Researcher: The site on the antidote epsilon protein of Gardnerella vaginalis is mostly helical, mixing charged and polar side chains with a few hydrophobic ones. A binder has to cover that surface while compensating the polar groups it takes away from water.

The target sequence is: MFGLFNSFRKSSSGNTLSSLDNYRLTLGIELFKERGAAVLGRLHRYQKKRNISIDDDSNPSIQASNKLSDLVNTKVYCISSFDELKKFNQQLDNVEKSFLKS

The starting nanobody is: QVKLEESGGGSVQTGGSLRLTCAASGRTSSLLVMGWFRQAPGKEREFVSGINRNGIPTGYADSVKGRFTISRDNAKNTVDLQMNSLKPEDTAIYYCAASRWDGSSSYGNPYQYWGQGTQVTVSS

Predicted structure:
């Protein structure tokens, strides 16, 4: 169990993922969806506390939540590799670092 | 409250085209993403396509890429799915869905609003 997340591996040469690797990718996608929804919710509360309007397209936190909404609500269904999943999780990390420290 | 109504479903032959429309009404100003899902008999509901509030398509399922086009008309509060080169495998009930920004918990369920669905049948 402990090595599963640390041992997530992608196909090294673009070969079709094994059934086990496809299962692991599916679990990683579900964890990303759950975390992504939580981060998006915290970002909405951050904006509400500061009276930031959803229509303020120049506000960095609104730009971040629009981007996260695209990832969590649509692009997540199109993930086909561990590289893509890693990049998506890095976007969540970046939002947390920029707006949601503490 | 947001209400979603689908229209434009029907029967066509293989190679045909259909255009589905989803009309949104109510408090639509807080909608972030709208999308289309479909469910064939005996199968799980699957993602087809999505579009953000700026009218930019944000994804297509691999099985529909190059054949389906999603678009959004903010003045009419509608989202359309143009379906070209239809195949029998596209036969399903097509559902419109929408996600809101409102500060509520939507964890694990990004779409809070769903239409009742419209049938698309593609015959050989």
């Amino acid at each position: 169990m402990f090595g599963l997340f640390n041992s997530f591996r992608k196909s090294s040469s673009g070969n079709t993922l094994s059934s086990l690797d496809n299962y692991r990718l599916t679990l990683g996608i579900e964890l990303f969806k759950e975390r992504g929804a939580a981060v998006l919710g915290r970002l909405h509360r951050y904006q509400k506390k500061r009276n930031i309007s959803i229509d303020d397209d120049s506000n960095p936190s609104i730009q971040a939540s629009n981007k996260l909404s695209d990832l969590v609500n649509t692009k997540v269904y199109c993930i086909s590799s561990f590289d893509e999943l890693k990049k998506f999780n890095q976007q969540l990390d970046n939002v947390e670092k920029s707006f949601l420290k503490s | 409250q947001v209400k979603l109504e689908e229209s434009g479903g029907g029967s066509v032959q293989t190679g045909g085209s259909l255009r589905l429309t989803c009309a949104a009404s109510g408090r639509t100003s807080s909608l972030l993403v709208m999308g289309w899902f479909r469910q064939a008999p005996g199968k799980e509901r699957e993602f087809v396509s999505g579009i953000n509030r700026n009218g930019i398509p944000t994804g297509y399922a691999d099985s529909v890429k190059g054949r389906f086009t999603i678009s959004r008309d903010n003045a009419k509060n509608t989202v359309d799915l143009q379906m070209n080169s239809l195949k029998p495998e596209d036969t399903a009930i097509y559902y419109c869905a929408a996600s809101r920004w409102d500060g509520s918990s939507s964890y694990g369920n990004p779409y809070q609003y769903w239409g009742q669905g419209t049938q698309v049948t593609v015959s050989s």

How do they meet?

Modeller: Structures and outcomes here are all computed, with no experiment behind them. Numbering is sequential along each chain, not an antibody scheme. The binder's CDR loops meet target residues including H44, I54, D70 and N73, while its framework F37 and F47 lie against target Y77.

Researcher: Binder S99, in CDR3, only grazes target N73. What does S99N do to affinity?

Modeller: It sharply reduces predicted affinity, and no reliable pose emerges. The amide may fit poorly, though so faint a contact explains little.

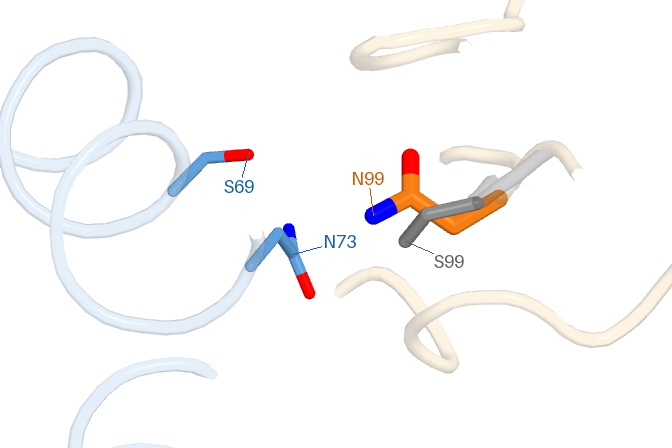
S99N is overlaid on the earlier pose near target S69 and N73, with the old side chain gray, the new one orange and target residues blue. Only one of the repeated predictions is pictured each time, with dashes for its possible hydrogen bonds; a bond that most other predictions lack is treated as absent in the text.

Researcher: G108 in CDR3 just brushes target A37. Does G108R improve binding?

Modeller: Yes, predicted binding improves, and this becomes the working design. The arginine finds no lasting partner, but binder Y107 gains contact with target K33 while binder P110 leaves target N73. Replacing a flexible glycine may reshape the loop.

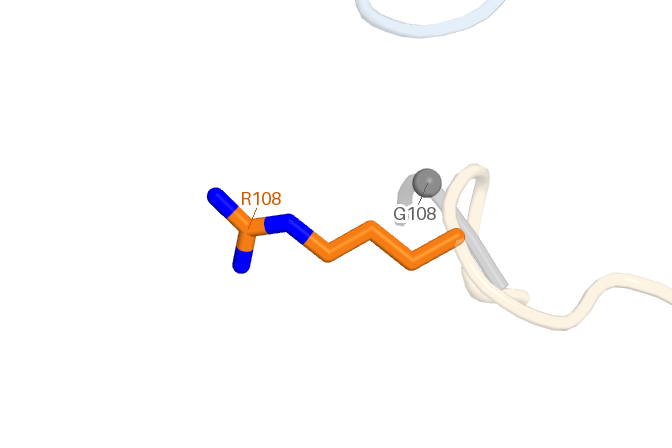
G108R is shown with no target residue near enough to draw.

Researcher: N52 in CDR2 hydrogen-bonds to target D70. After N52R, does the binder hold more or less avidly?

Modeller: Far less avidly, the prediction suggests, with no dependable pose. Arginine complements aspartate in charge, but may be too long for this spot.

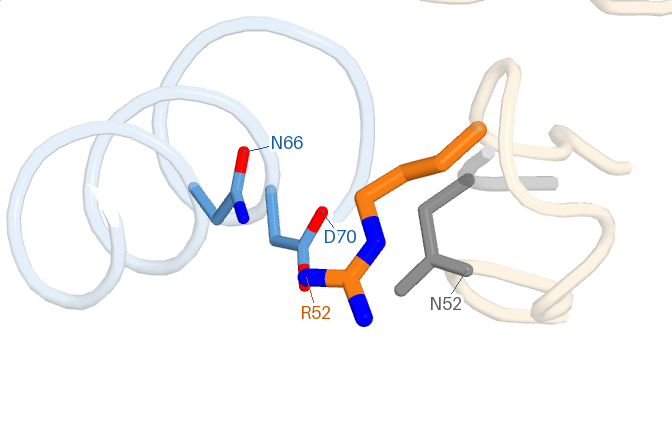
N52R is shown with target N66 and D70.

Researcher: Now N52R comes with W101Y in CDR3, where the tryptophan lies against target H44, Q47 and I54 and hydrogen-bonds to Q47. What happens to affinity?

Modeller: Predicted affinity drops steeply, and the placement is uncertain. N52R does that alone, so this says little about W101Y.

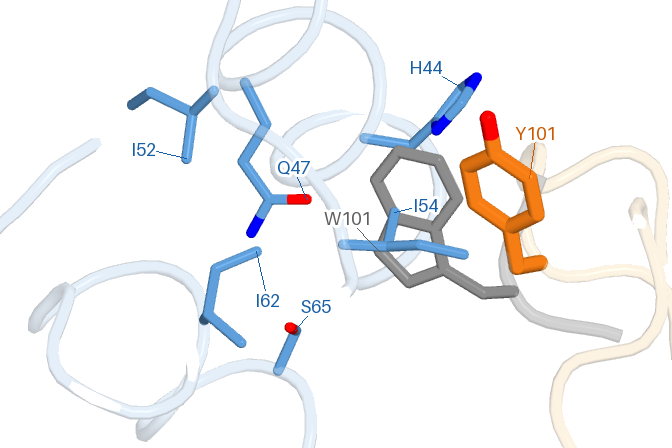
W101Y is shown among target H44, Q47, I54 and S65.

Researcher: R53 in CDR2 forms a salt bridge with target D55, and S106 in CDR3 skims target A37. Does R53K with S106N improve binding?

Modeller: No, modelled binding declines greatly, without a convincing pose. Lysine keeps the charge but lacks arginine's spread of hydrogen-bond donors. That may matter, though neither change is isolated.

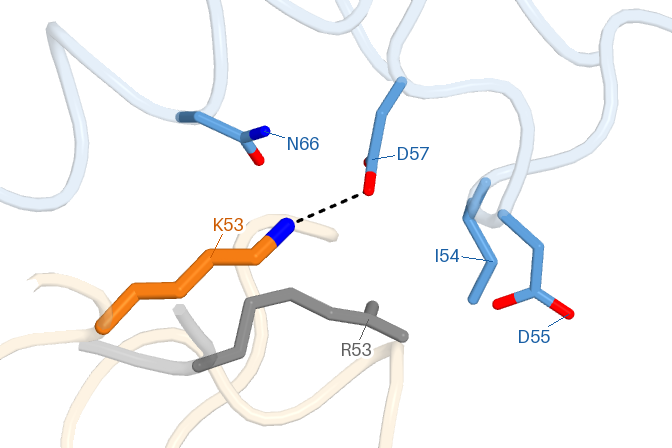
R53K is shown with target I54, D55, D57 and N66.

Researcher: W101Y, at the tryptophan beside target H44, is paired with N109Y, at a CDR3 position with no stable contact. More avid or less?

Modeller: Much less, by prediction, and the binder has no clear placement. The contacts cannot say which change is responsible.

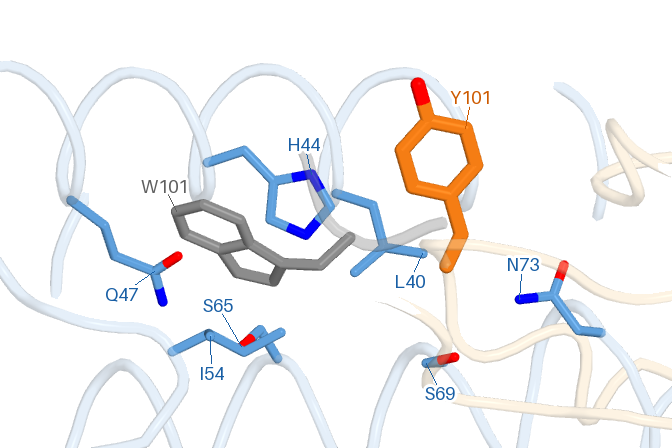
W101Y is overlaid on the earlier pose near target H44, Q47 and I54.

Researcher: G50 in CDR2 lightly touches target T74. What does G50T, together with W101Y, do to affinity?

Modeller: It greatly lowers expected affinity, leaving no trustworthy pose. A branched side chain may not fit where glycine sits, but the pairing leaves that open.

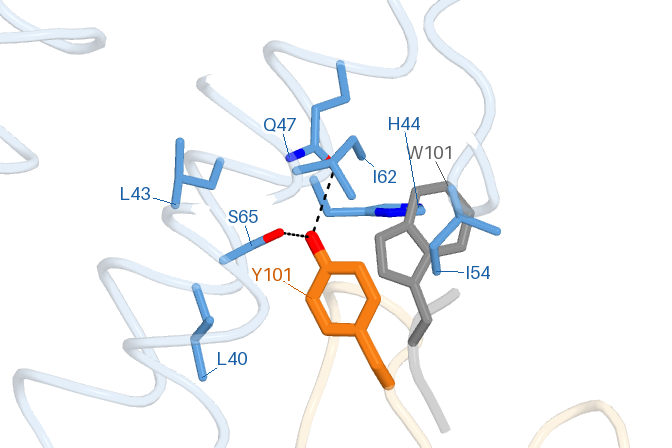
W101Y is shown with target L40, H44, Q47 and I54.

Researcher: Y111 in CDR3 rests on target N73 and hydrogen-bonds to its backbone, and binder S99 grazes the same residue. Does S99K with Y111H improve binding?

Modeller: No, predicted binding declines severely. The binder adopts a different pose, with its K99 against target L27 and its H111 without a steady partner. Either change could disturb the hold on target N73.

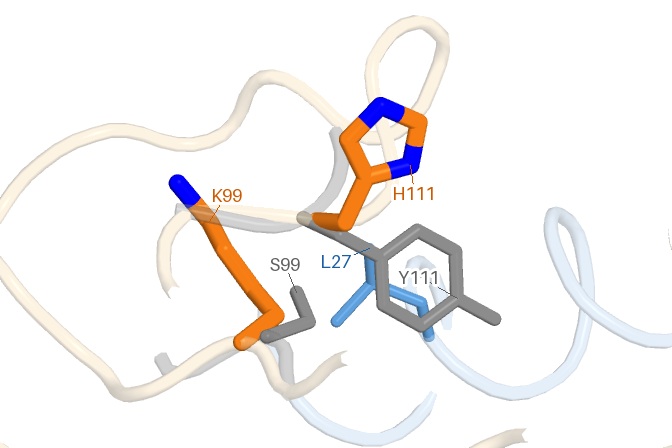
Y111H and S99K are shown with target L27, the old binder overlaid on the new pose.

Researcher: Y111T replaces that same tyrosine on target N73, and S105T alters a CDR3 serine with no lasting contact. Is the pair more avid or less?

Modeller: Far less in the prediction, with no credible pose. Both variants lacking binder Y111 fare badly, suggesting its ring and hydrogen bond matter, although each carries a second change.

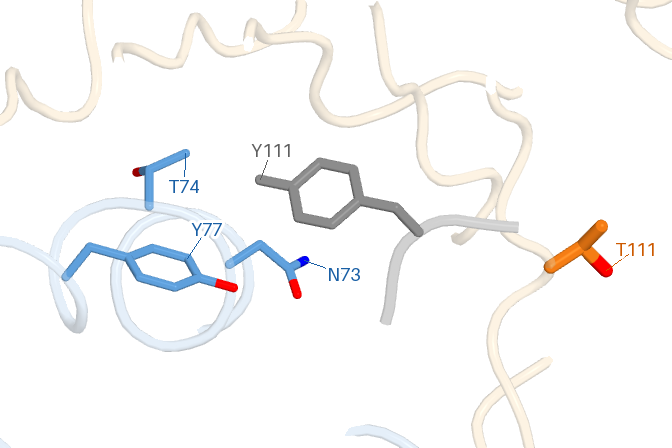
Y111T is overlaid on the earlier pose near target N73, T74 and Y77.

Researcher: What do G50R, at the glycine by target T74, and S105D, at that unengaged serine, do to affinity?

Modeller: Together they cut computed affinity heavily, and no pose is dependable. Crowding at binder position 50 is plausible, but the new aspartate could contribute. The working design still carries only G108R.

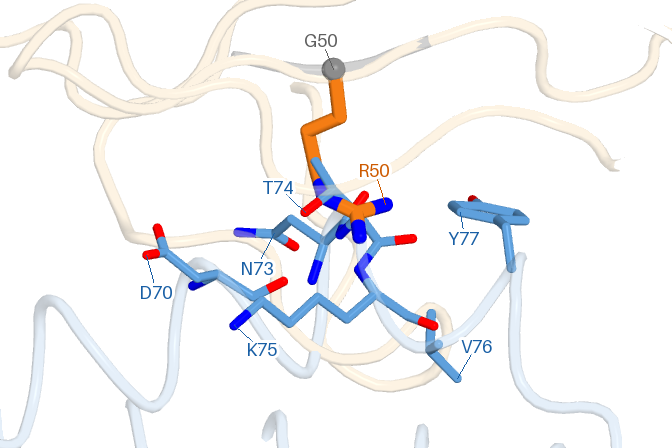
G50R is overlaid on the earlier pose near target D70, N73, T74 and Y77.

Researcher: T58 in CDR2 contacts target D70, T74 and K75, hydrogen-bonding to T74, while binder S99 hardly reaches target N73. Does T58G with S99Y improve binding?

Modeller: Yes, modelled binding improves, and both changes join the working design. Binder Y99 lies across target L40, S69 and N73, while G58 only skims the threonine's former partners. Binder L32 and V33 gain target S69, and binder P110 regains target N73, though binder N52 loses its hydrogen bond to target D70. The ring probably fills empty space, but this variant cannot divide the credit.

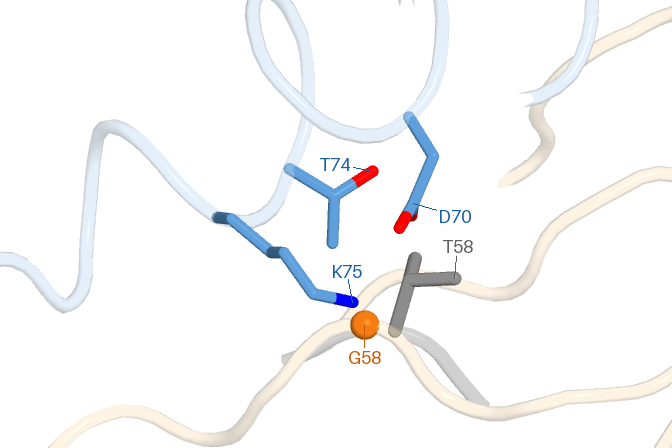
T58G is shown with target D70, T74 and K75.

Researcher: Binder G50 still brushes target T74. After G50D alone, is binding more or less avid?

Modeller: Much less avid, as predicted, with no reliable placement. There may be little room, and a carboxylate could also be repelled by target D70.

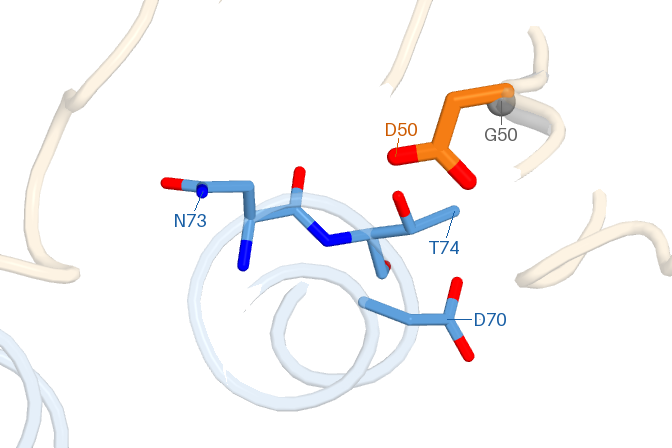
G50D is overlaid on the earlier pose near target D70, N73 and T74.

Researcher: Binder Y99 now spans target L40, S69 and N73. What does Y99V do to affinity?

Modeller: It reduces predicted affinity. Valine reaches only target N73. Binder L32 and R53 lose, respectively, packing and a hydrogen bond with target I54, and binder P110 leaves target N73. The tyrosine's reach seems to help seat the surrounding loops.

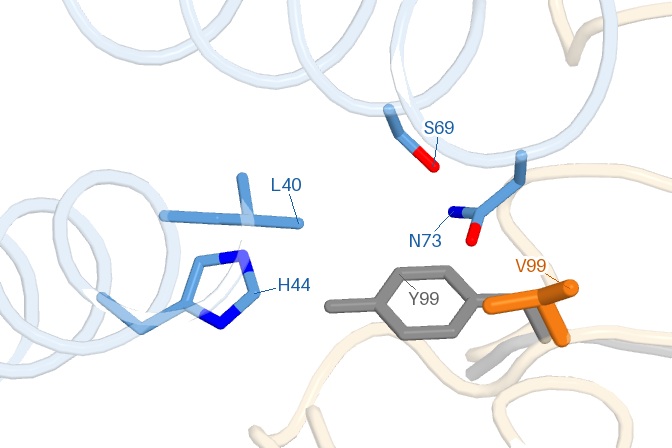
Y99V is shown with target L40, H44, S69 and N73.

Researcher: Y99H replaces that same ring, and Y107K replaces a CDR3 tyrosine lying on target K33 and E34. Does the pair improve binding?

Modeller: No, expected binding declines sharply. Binder H99 keeps target L40 and N73 but misses S69, and binder K107 keeps only target E34. A shorter ring, or a positive charge near target K33, could be responsible.

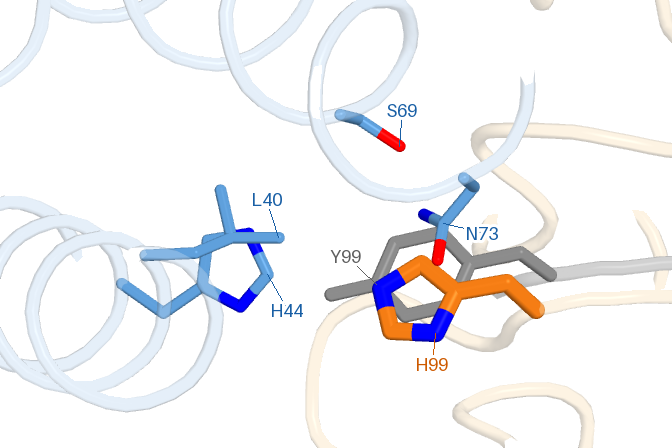
Y99H is shown with target L40, H44, S69 and N73.

Researcher: V33 in CDR1 sits against target S69 and N73, and binder G50 grazes target T74. After V33Y with G50S, more avid or less?

Modeller: Less avid, the prediction suggests. Binder Y33 keeps those contacts and hydrogen-bonds to target D70, binder S50 bonds to target T74, and binder P110 gains target V72. However, binder L32 and Y99 lose target S69, and binder R53 loses its bond to the backbone of target I54. The added bulk may shift the binder at a cost the new bonds cannot repay.

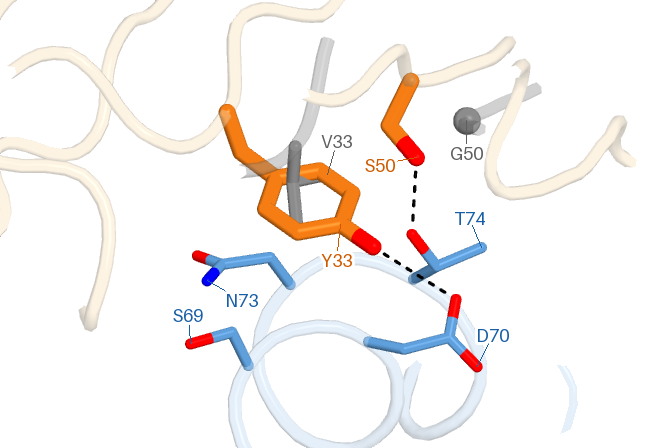
V33Y and G50S are shown with target S69, D70, N73 and T74.

Researcher: Binder W101 contacts target H44, Q47 and I54, hydrogen-bonding to the first two. What does W101Y alone do to affinity?

Modeller: It raises predicted affinity and is kept. Tyrosine retains those neighbours, adds target L40 and S65, and hydrogen-bonds to target Q47 and the H44 backbone. The slimmer ring may settle in more closely. Its earlier poor showings probably reflect the accompanying changes, or the absence of T58G and S99Y.

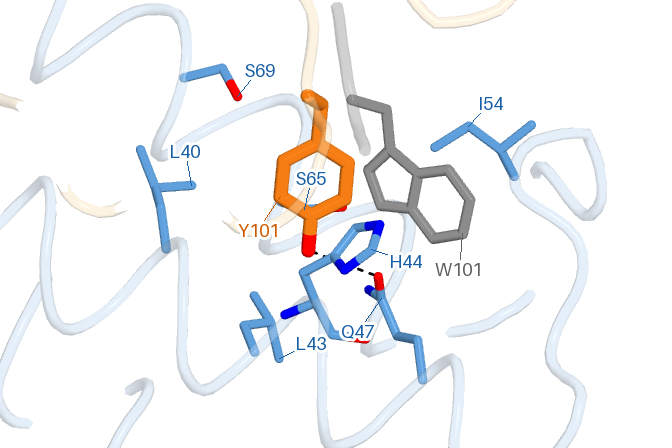
W101Y is shown among target L40, H44, Q47, I54 and S65.

Researcher: Which design is best overall?

Modeller: The one carrying T58G, S99Y, W101Y and G108R. Its predicted binding is far better than the starting design's, and its interface is modelled with confidence.

Its sequence is: QVKLEESGGGSVQTGGSLRLTCAASGRTSSLLVMGWFRQAPGKEREFVSGINRNGIPGGYADSVKGRFTISRDNAKNTVDLQMNSLKPEDTAIYYCAAYRYDGSSSYRNPYQYWGQGTQVTVSS

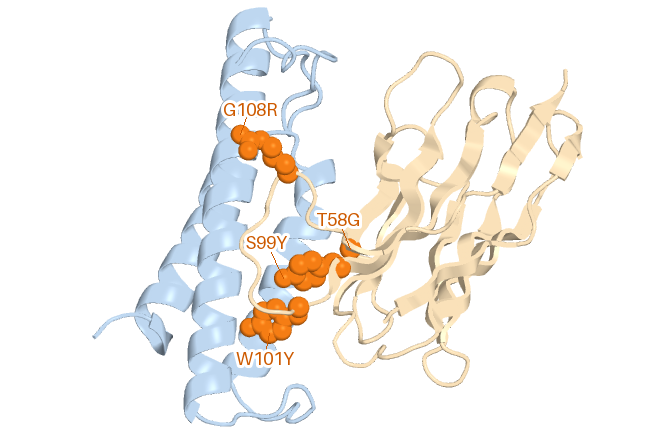
The final complex is shown with the target pale blue, the binder pale orange and side chains that differ from the start as orange spheres.

Researcher: What does this target want from a binder?

Modeller: The predictions favor CDR3 tyrosines, whose rings cover surface while their hydroxyls suit polar surroundings: Y99 on target S69 and N73, Y101 among target L40, H44, Q47 and I54, Y107 on target K33 and E34, and Y111 on target N73. Binder R53 pairs with target D55 and D57. Support for binder positions 53, 107 and 111 comes from contacts and paired changes only. Binder F37 and F47 cover target Y77 but are never varied, and binder R108 seems to help indirectly.

They also favor keeping the binder compact opposite target D70 and T74, with glycine at 50, asparagine at 52 and perhaps valine at 33, while glycine is acceptable at 58. They argue against adding a side chain at 50, putting arginine at 52, shrinking the tyrosine at 99, or gaining hydrogen bonds at the expense of existing packing.